The surface covered by this nanobody is a patch of loop and adjoining strands on a DUF2591 domain-containing protein from Variovorax. It has a mixed character, with aspartates and an arginine lying near nonpolar side chains such as isoleucine and tryptophan. All structures and all effects on binding described here are computed, and none has been measured.

Target sequence: MQIADLSTVALDYWVARAEGLSPVITHEGGEAACRVDSSVYSPSSDWSQGGPLVERHRIMVAWNADHWIAGANSPLDDPRDRIWSGRTALIAAMRAHVASAFGDEV

Starting nanobody sequence: QLQLVESGGGLVQAGGSMRLSCAASRNADLSYMGWHRQAPGKQRELVAKIVLVWITYADSVKGRFTISRDNTKNTVYLQMNSLKVEDTAVYYCAAIELGSTKKYWGQGTQVTVSS

Predicted structure:
């Protein structure tokens, strides 16, 4: 799956993997959730969870006309040359973070 | 696949000017367009780049070279003024699509500055 297309629970799952955490996807009541240590893990929608990641990983986030963009530090040469988008700042930032860890696909 | 085609290179005397162009093979949403160069026996080096709205120049070309982009096309330009013999190199265009880690390179265009 292309990282540019990740959102919601799938994106949160791969953020947890990028952080070295052990996420699980639950489907109780037909609703998917990403959990770490039994707690809901939602850095792509919860600023209290996503904000520390933005700071720790020095993720650039900006508004660009009609959507959010982000660039993350990564082991690739010139990681800030690679820009990711999203409908929210956290979605863009978490996509950039996951891509810095795994490349274009997961 | 995205293909990049450089043009505009050639021979020029020191103190002269030259303009390079680079066109992408398809309409793509490019977050990065830039120019690199490689002189014989040296490593490829950044010359100038545009990342979204941010422009960066190598120190060796500041004030002499200007990078620009056609807003309606996937074309980037490098205006090179006050050329020096040490600017002699193969110049490569590079681009990255929005939402991708892949950097695409052109085949290069030779710029030779004679004294």
């Amino acid at each position: 799956m292309q990282i540019a297309d990740l959102s919601t629970v799938a994106l949160d799952y791969w953020v947890a993997r990028a952080e070295g955490l052990s996420p699980v996807i639950t489907h109780e009541g037909g609703e998917a959730a990403c959990r770490v240590d039994s707690s809901v893990y939602s850095p792509s929608s919860d600023w209290s969870q996503g904000g520390p990641l933005v700071e720790r990983h020095r993720i650039m986030v900006a508004w660009n006309a009609d959507h959010w963009i982000a660039g993350a530090n990564s082991p690739l040469d010139d990681p800030r040359d690679r820009i990711w988008s999203g409908r929210t700042a956290l979605i863009a930032a978490m996509r950039a973070h996951v891509a810095s860890a795994f490349g274009d696909e997961v | 696949q995205l293909q990049l085609v450089e043009s505009g290179g050639g021979l020029v005397q020191a103190g002269g000017s030259m303009r390079l162009s680079c066109a992408a093979s398809r309409n793509a949403d490019l977050s990065y367009m830039g120019w690199h160069r490689q002189a014989p026996g040296k490593q490829r080096e950044l010359v100038a780049k545009i990342v979204l709205v941010w422009i960066t120049y190598a120190d060796s070309v500041k004030g002499r070279f200007t990078i620009s982009r056609d807003n309606t096309k996937n074309t980037v330009y490098l205006q090179m003024n006050s050329l020096k013999v040490e600017d002699t190199a193969v110049y490569y265009c590079a681009a990255i699509e929005l939402g991708s880690t892949k950097k695409y390179w052109g085949q290069g265009t030779q710029v030779t500055v004679s004294s």

Residues are numbered sequentially along each chain, without an antibody numbering scheme. In the starting model, S31 and Y32 of the binder's CDR1 rest against target I83 and D81, respectively. In CDR2, K49 forms a salt bridge with target D81, while V51 and L52 gather around target I83. CDR3 runs along target R82 to W84 and also reaches target D78 and D104. Each trial makes one edit to the working design, meaning the best design so far, and is judged against it.

Trial 1 makes the edit I96T in CDR3, and predicted affinity falls. The isoleucine lies against target D81 and R82. Threonine keeps the branched shape but is shorter and more polar, so it may cover that stretch of loop less well. The variant cannot be placed on the target with confidence, leaving its own contacts unknown. I96 stays.

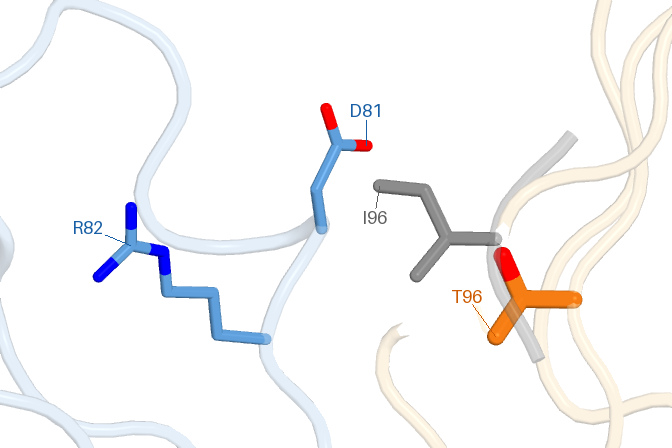
The I96T site beside target D81 and R82, with the old side chain in gray, the new one in orange and the target's residues in blue. Here and below, any dashes link polar atoms that lie close in one sampled model; a bond that most other predictions lack is treated as absent in the text.

Trial 2, G99Y in CDR3, gives a poorer predicted binder. The glycine makes a backbone-to-backbone hydrogen bond with target I83, which requires the main chains to approach closely. A large aromatic ring may be hard to accommodate there, although the model offers no reliable pose to confirm this. The edit is dropped.

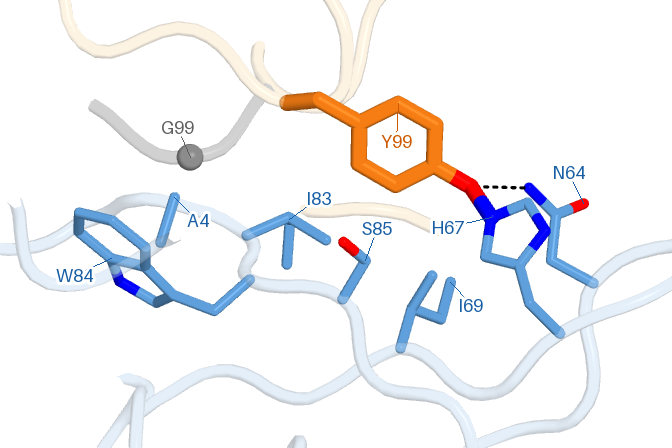
G99Y, shown with target residues including A4, I83, W84 and S85.

In trial 3, G99L, the modelled interaction gets weaker. Leucine could in principle make the same backbone bond to target I83, but it adds branched bulk with no hydrogen-bonding group of its own. A poor fit beside the target backbone is plausible, though the variant's position is uncertain. The working design is unchanged.

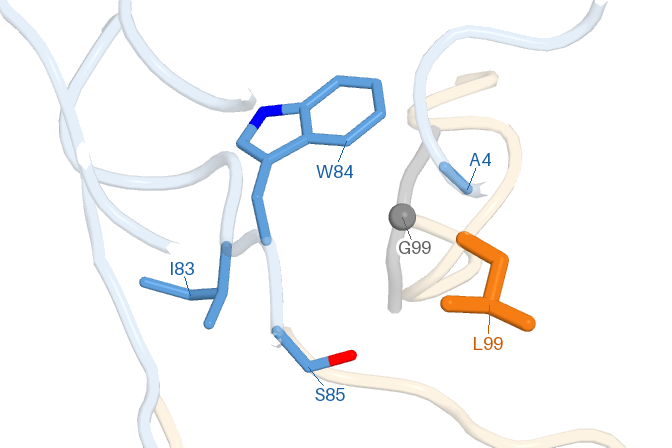
G99L laid onto the earlier design's pose, near target A4, I83, W84 and S85.

Trial 4, Y32F in CDR1, is predicted to weaken binding. The tyrosine sits against target D81, and phenylalanine differs from it only in lacking the hydroxyl. No dependable pose emerges, but the result suggests that a ring with a polar tip suits this acidic neighbourhood better than a plain hydrocarbon ring. Y32 is retained.

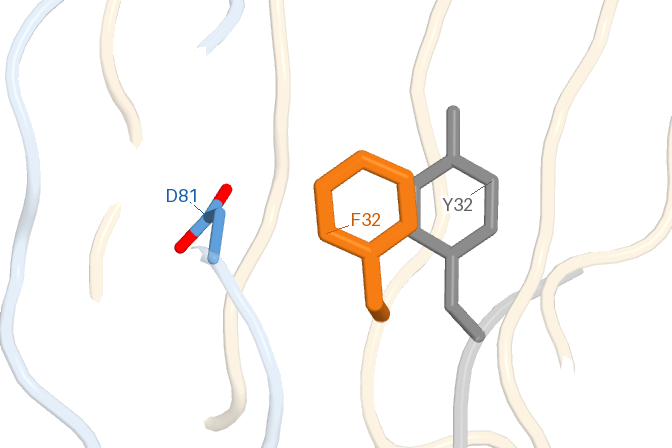
The Y32F site next to target D81.

With L52I in CDR2, the edit of trial 5, predicted affinity rises. Leucine and isoleucine both make nonpolar contact with target I69 and I83, so the contacts alone do not explain the gain. Moving the branch point nearer the backbone may fit the side chain more snugly against these partners. I52 enters the working design.

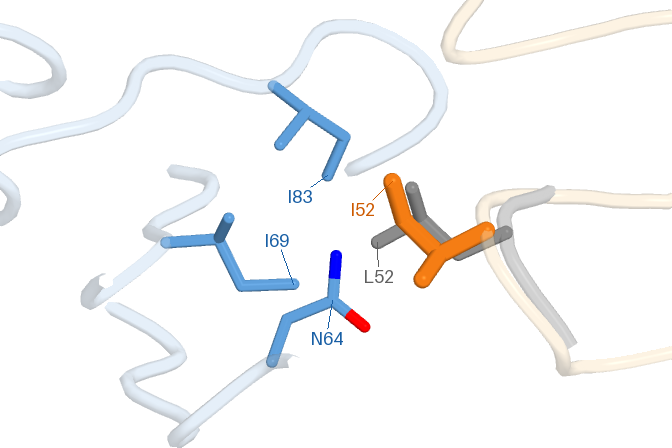
L52I among target N64, I69 and I83.

Trial 6 introduces G99K, and the result is a much poorer predicted binder. Whether the glycine's backbone bond to target I83 survives is unknown, because the complex is no longer modelled with confidence. Lysine is long and charged, and confining it near target I83 and W84 could cost it water without supplying an acidic partner. The edit is set aside.

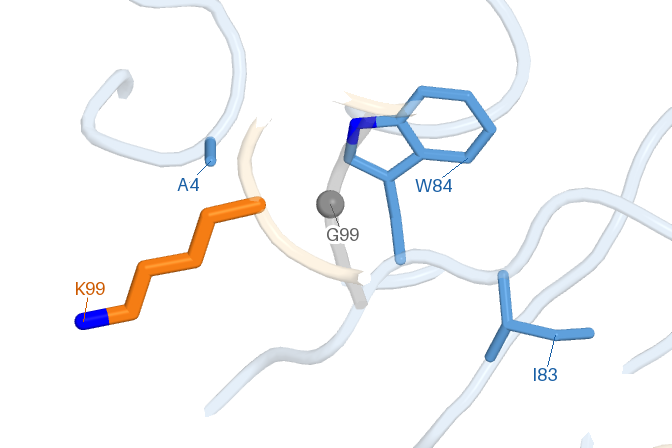
G99K superimposed on the earlier design's pose, with target A4, I83 and W84.

In trial 7, K49R in CDR2, predicted affinity falls sharply. In the working design the lysine forms salt bridges with target D78 and D81, whereas the arginine variant has no trustworthy placement. Since the positive charge is preserved, shape probably matters: the compact ammonium group of lysine may fit among these carboxylates in a way that the broad, flat guanidinium group cannot. K49 stays.

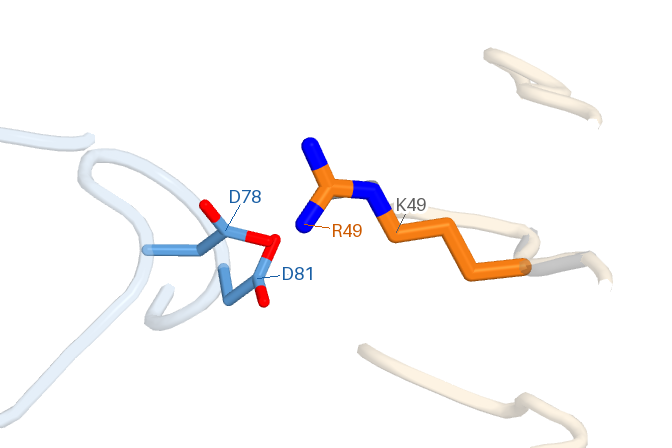
K49R laid onto the earlier design's pose, beside target D78 and D81.

Trial 8 repeats Y32F, now in the presence of binder I52, and the modelled interaction gets much weaker. Once again a ring that rests on target D81 loses its hydroxyl, and once again the binding geometry becomes uncertain. A loss in both backgrounds supports the inference that the hydroxyl matters, even though no specific hydrogen bond to the target is seen for it. The tyrosine is kept.

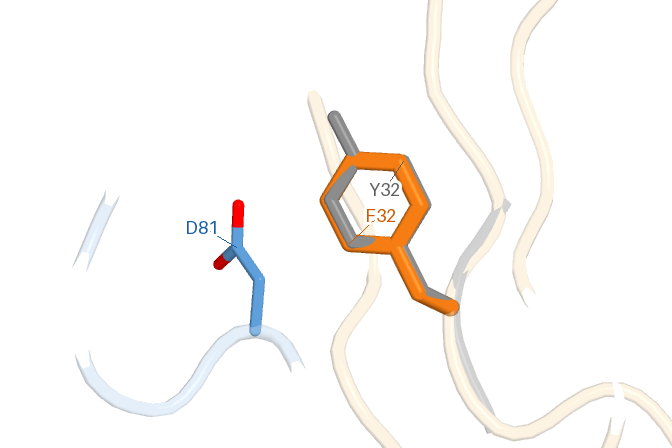
Y32F superimposed on the earlier design's pose, with target D81.

Trial 9, S100K in CDR3, yields a better predicted binder. The serine hydrogen-bonds to target D104, while the lysine only brushes target Q2, R82, W84 and D104. Trading a defined bond for glancing contacts does not obviously account for an improvement. Longer-range attraction to the aspartate is one possibility, but no salt bridge is modelled. K100 is carried forward with I52.

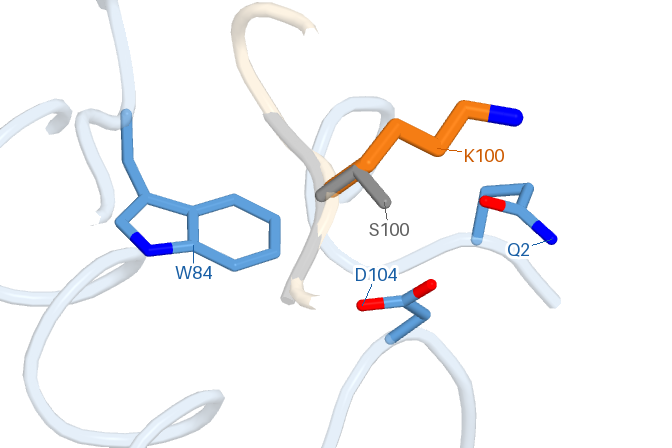
S100K with target Q2, W84 and D104.

Trial 10 makes the edit K103R in CDR3, and predicted affinity is about the same. At this stage the lysine pairs with target D77 and lies near the like charge of target R82. Arginine keeps both relationships and adds a salt bridge to target D81. The added pairing may bring little because charged groups must give up water to form it. The working design keeps K103.

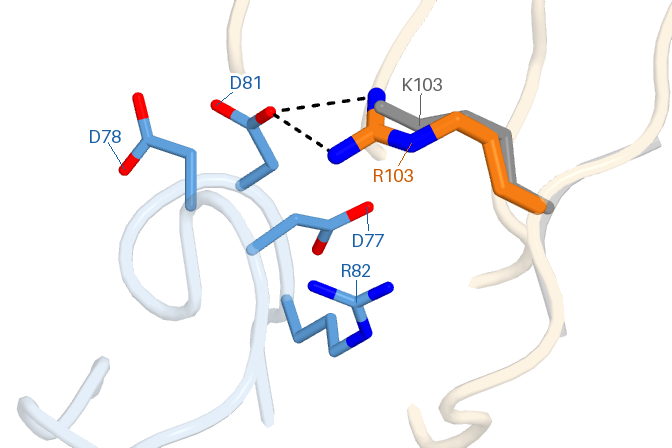
K103R among target D77, D78, D81 and R82.

The edit in trial 11, W54Y in CDR2, is predicted to weaken binding. In the working design the tryptophan lies across target M60, A62 and I69, a nonpolar patch on the strands. Tyrosine makes no lasting contact with the target. Its smaller ring probably cannot span the surface that the indole covers, so being aromatic appears insufficient here. W54 remains.

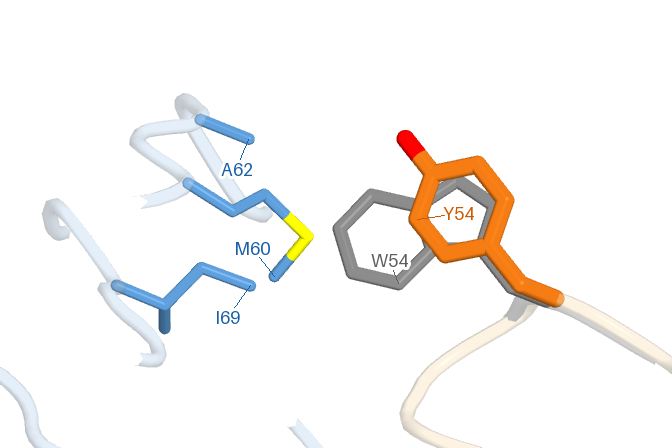
W54Y beside target M60, A62 and I69.

In trial 12, T101R in CDR3, predicted affinity falls steeply. The threonine nestles against target R82, W84, G103 and D104, with backbone hydrogen bonds to R82 and D104 and a side-chain bond to D104. Arginine preserves the packing and backbone bonds and reaches the backbone of target A99. However, it loses the side-chain bond to D104 and brings positive charge close to target R82, changes that probably outweigh the new contact. T101 is kept.

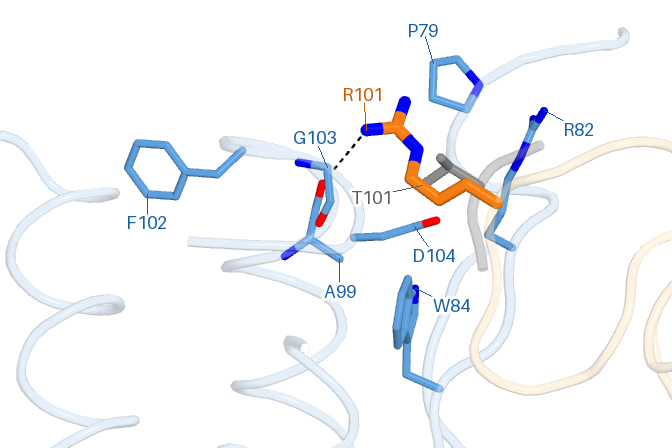
T101R with target residues including R82, W84, A99, G103 and D104.

Trial 13 tests G99W, and the modelled interaction gets far weaker. The largest side chain now occupies the point where glycine bonds to the backbone of target I83, and no reliable arrangement of the complex is found. As with tyrosine, leucine and lysine, the side chain may demand room without offering suitable interactions in return. The edit is not adopted.

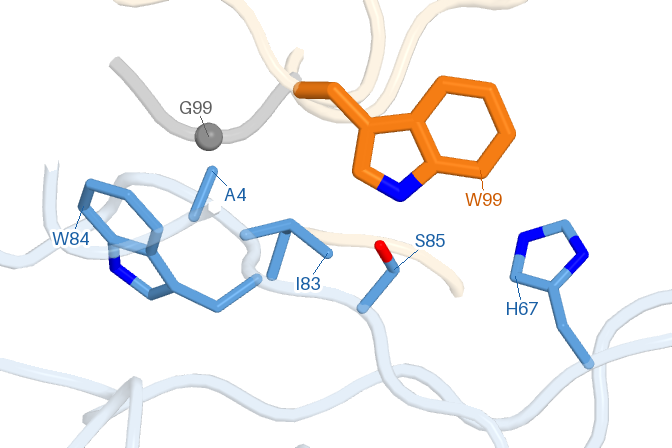
G99W near target A4, H67, I83, W84 and S85.

Trial 14 tests G99N, and the modelled interaction gets stronger. Asparagine keeps the backbone bond to target I83, settles against target A4 and W84, and hydrogen-bonds to both the backbone and the side chain of target S85. The binder's neighbouring L98 also gains contact with S85. The position therefore has room for a side chain, and a short, neutral amide seems to match polar partners that the earlier replacements could not use. N99 joins I52 and K100 in the working design.

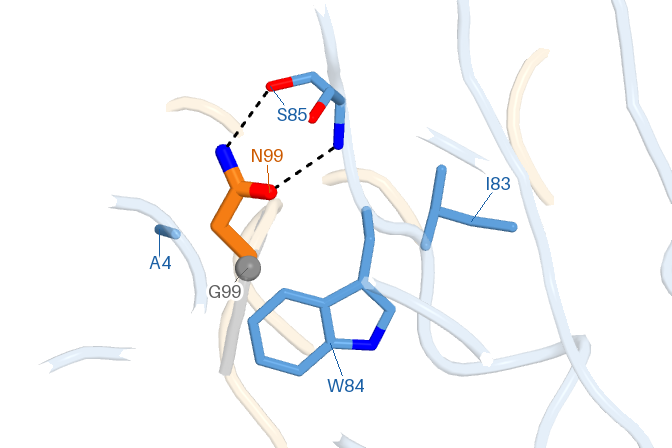
G99N with target A4, I83, W84 and S85.

Trial 15 applies T101R to this updated design and gives a poorer predicted binder. Arginine again keeps the backbone bonds and reaches target A99, but it gives up the threonine's side-chain bond to target D104 and its contact with target W84. The close approach of like charges at target R82 is absent this time. The missing bond to D104 is common to both arginine trials, making it the more consistent explanation. The threonine stays.

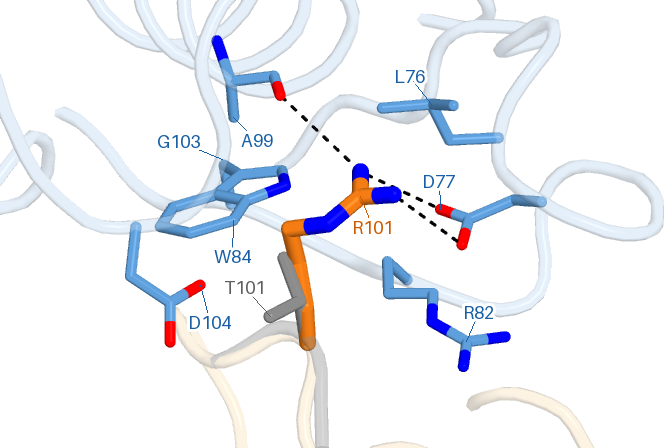
T101R amid target residues including L76, R82, W84, A99 and D104.

With Y32H in trial 16, predicted affinity falls. Where tyrosine simply leans on target D81, histidine hydrogen-bonds to its backbone and side chain and also touches target R82. Elsewhere, binder K49, T56 and L98 gain contacts with target S74, P75 and W84, respectively. Yet binder V51 and I96 lose their packing against D81, and binder W54 parts from target I69. The new bonds seem to come at the price of a less favourable overall fit, and the edit is dropped.

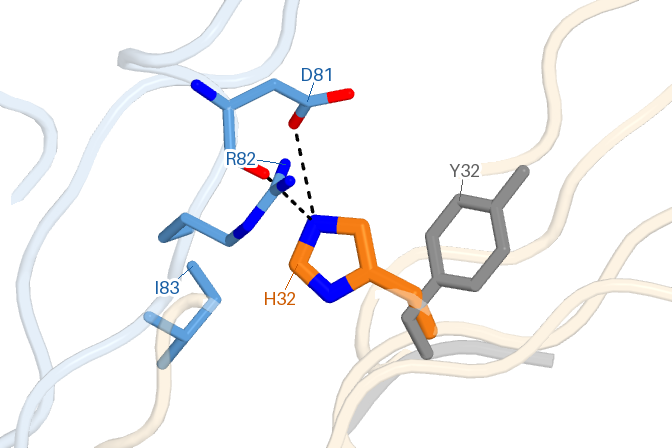
Y32H beside target D81, R82 and I83.

Trial 17, K49H, is predicted to weaken binding. The lysine's salt bridges with target D78 and D81 give way to a marginal contact with D81, and binder V51 also loses touch with that aspartate. Binder K103 is no longer close to target R82, but any relief of repulsion appears too small to compensate. Histidine is shorter and mostly uncharged at neutral pH, so it probably lacks both the reach and the charge this site favours. K49 is retained.

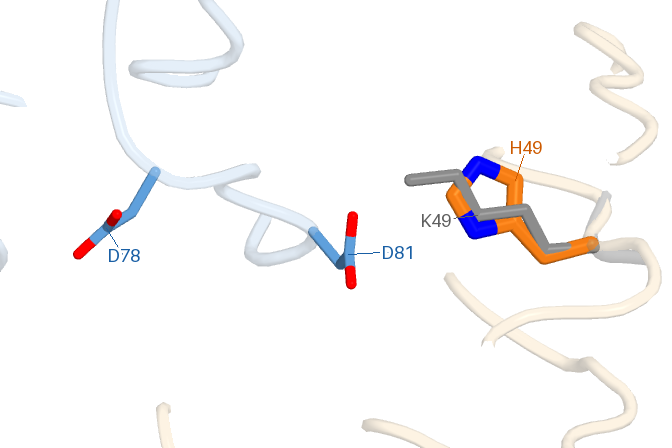
K49H with target D78 and D81.

In trial 18, Y32R produces a far poorer predicted binder. Arginine replaces the tyrosine's packing with salt bridges to target D77 and D81, while approaching the positive charge of target R82. Binder H36 gains a hydrogen bond to D77, and binder K49 bonds to the backbone of target S74 and L76. As with histidine, binder V51 and I96 lose contact with D81, and binder W54 with target I69. The recurring pattern suggests that added polar contacts do not repay disturbed packing, with charge repulsion perhaps adding to the cost. Y32 stays.

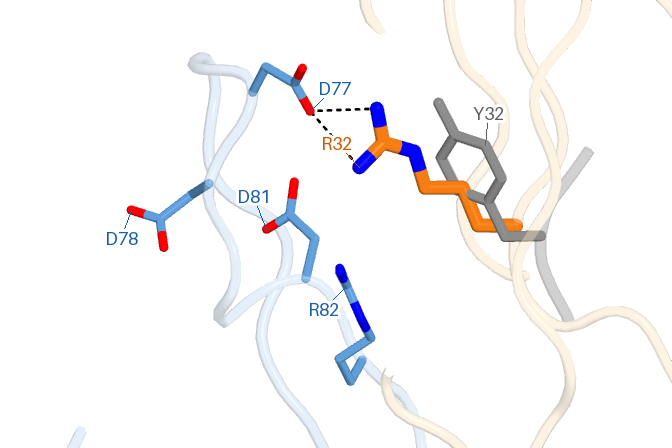
Y32R among target D77, D78, D81 and R82.

Trial 19 returns to K103R, and the modelled interaction is essentially unchanged. The lysine now has no salt bridge and merely lies near target R82. Arginine remains near that like charge while pairing with target D81. As before, the extra salt bridge brings no clear predicted benefit, perhaps because binder K49 already engages the same aspartate. K103 is kept.

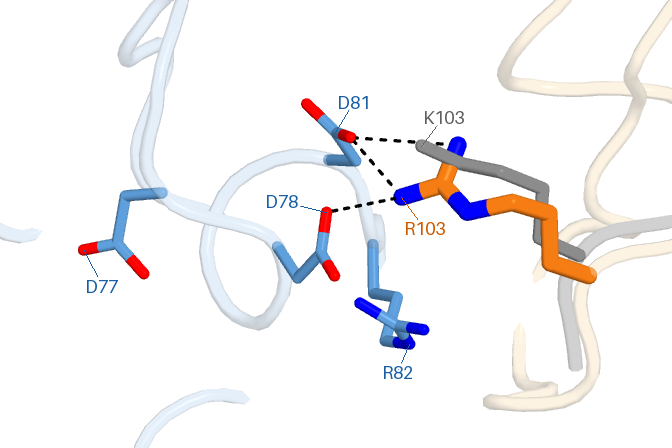
K103R shown with target D77, D78, D81 and R82.

The best design overall carries L52I, G99N and S100K. It is a far better predicted binder than the starting nanobody, and its interface is modelled with confidence.

Final nanobody sequence: QLQLVESGGGLVQAGGSMRLSCAASRNADLSYMGWHRQAPGKQRELVAKIVIVWITYADSVKGRFTISRDNTKNTVYLQMNSLKVEDTAVYYCAAIELNKTKKYWGQGTQVTVSS

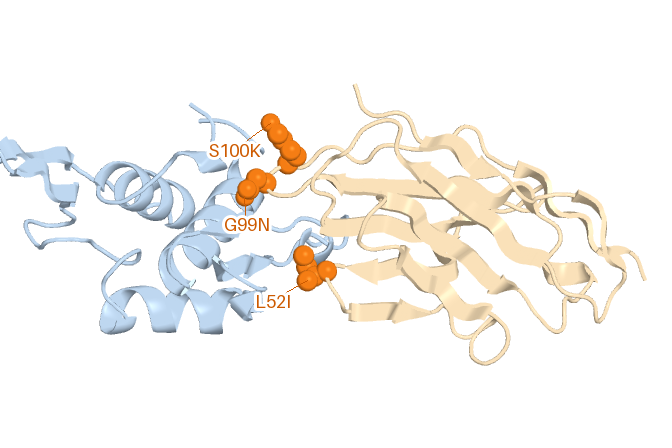
The whole final complex, with the target in pale blue, the binder in pale orange and the side chains that differ from the start as orange spheres.

The predictions favour a binder whose CDR3 follows the target backbone closely and offers short polar side chains to it. At binder position 99 this means asparagine, which keeps the main-chain bond to target I83 while engaging target S85. At position 101 it means threonine, whose hydroxyl can bond to target D104. The nonpolar contacts are best served by isoleucine at binder position 52, against target I69 and I83, by tryptophan at 54, across target M60, A62 and I69, and by isoleucine at 96, against target D81 and R82. At the acidic loop, the models prefer binder K49 paired with target D78 and D81, and binder Y32, complete with its hydroxyl, resting on D81. Lysine is favoured over serine at binder position 100 for reasons the contacts leave open, and lysine and arginine serve about equally at 103.

The changes to avoid, by the same predictions, are bulky nonpolar, aromatic or long charged side chains at binder position 99, arginine at 101, and smaller substitutes such as tyrosine at 54 or threonine at 96. Neither arginine nor histidine stands in for binder K49 or Y32, and phenylalanine does not replace that tyrosine. Although this surface is rich in aspartates, extra salt bridges do not by themselves raise predicted affinity. New polar contacts appear most useful when they leave the surrounding packing intact.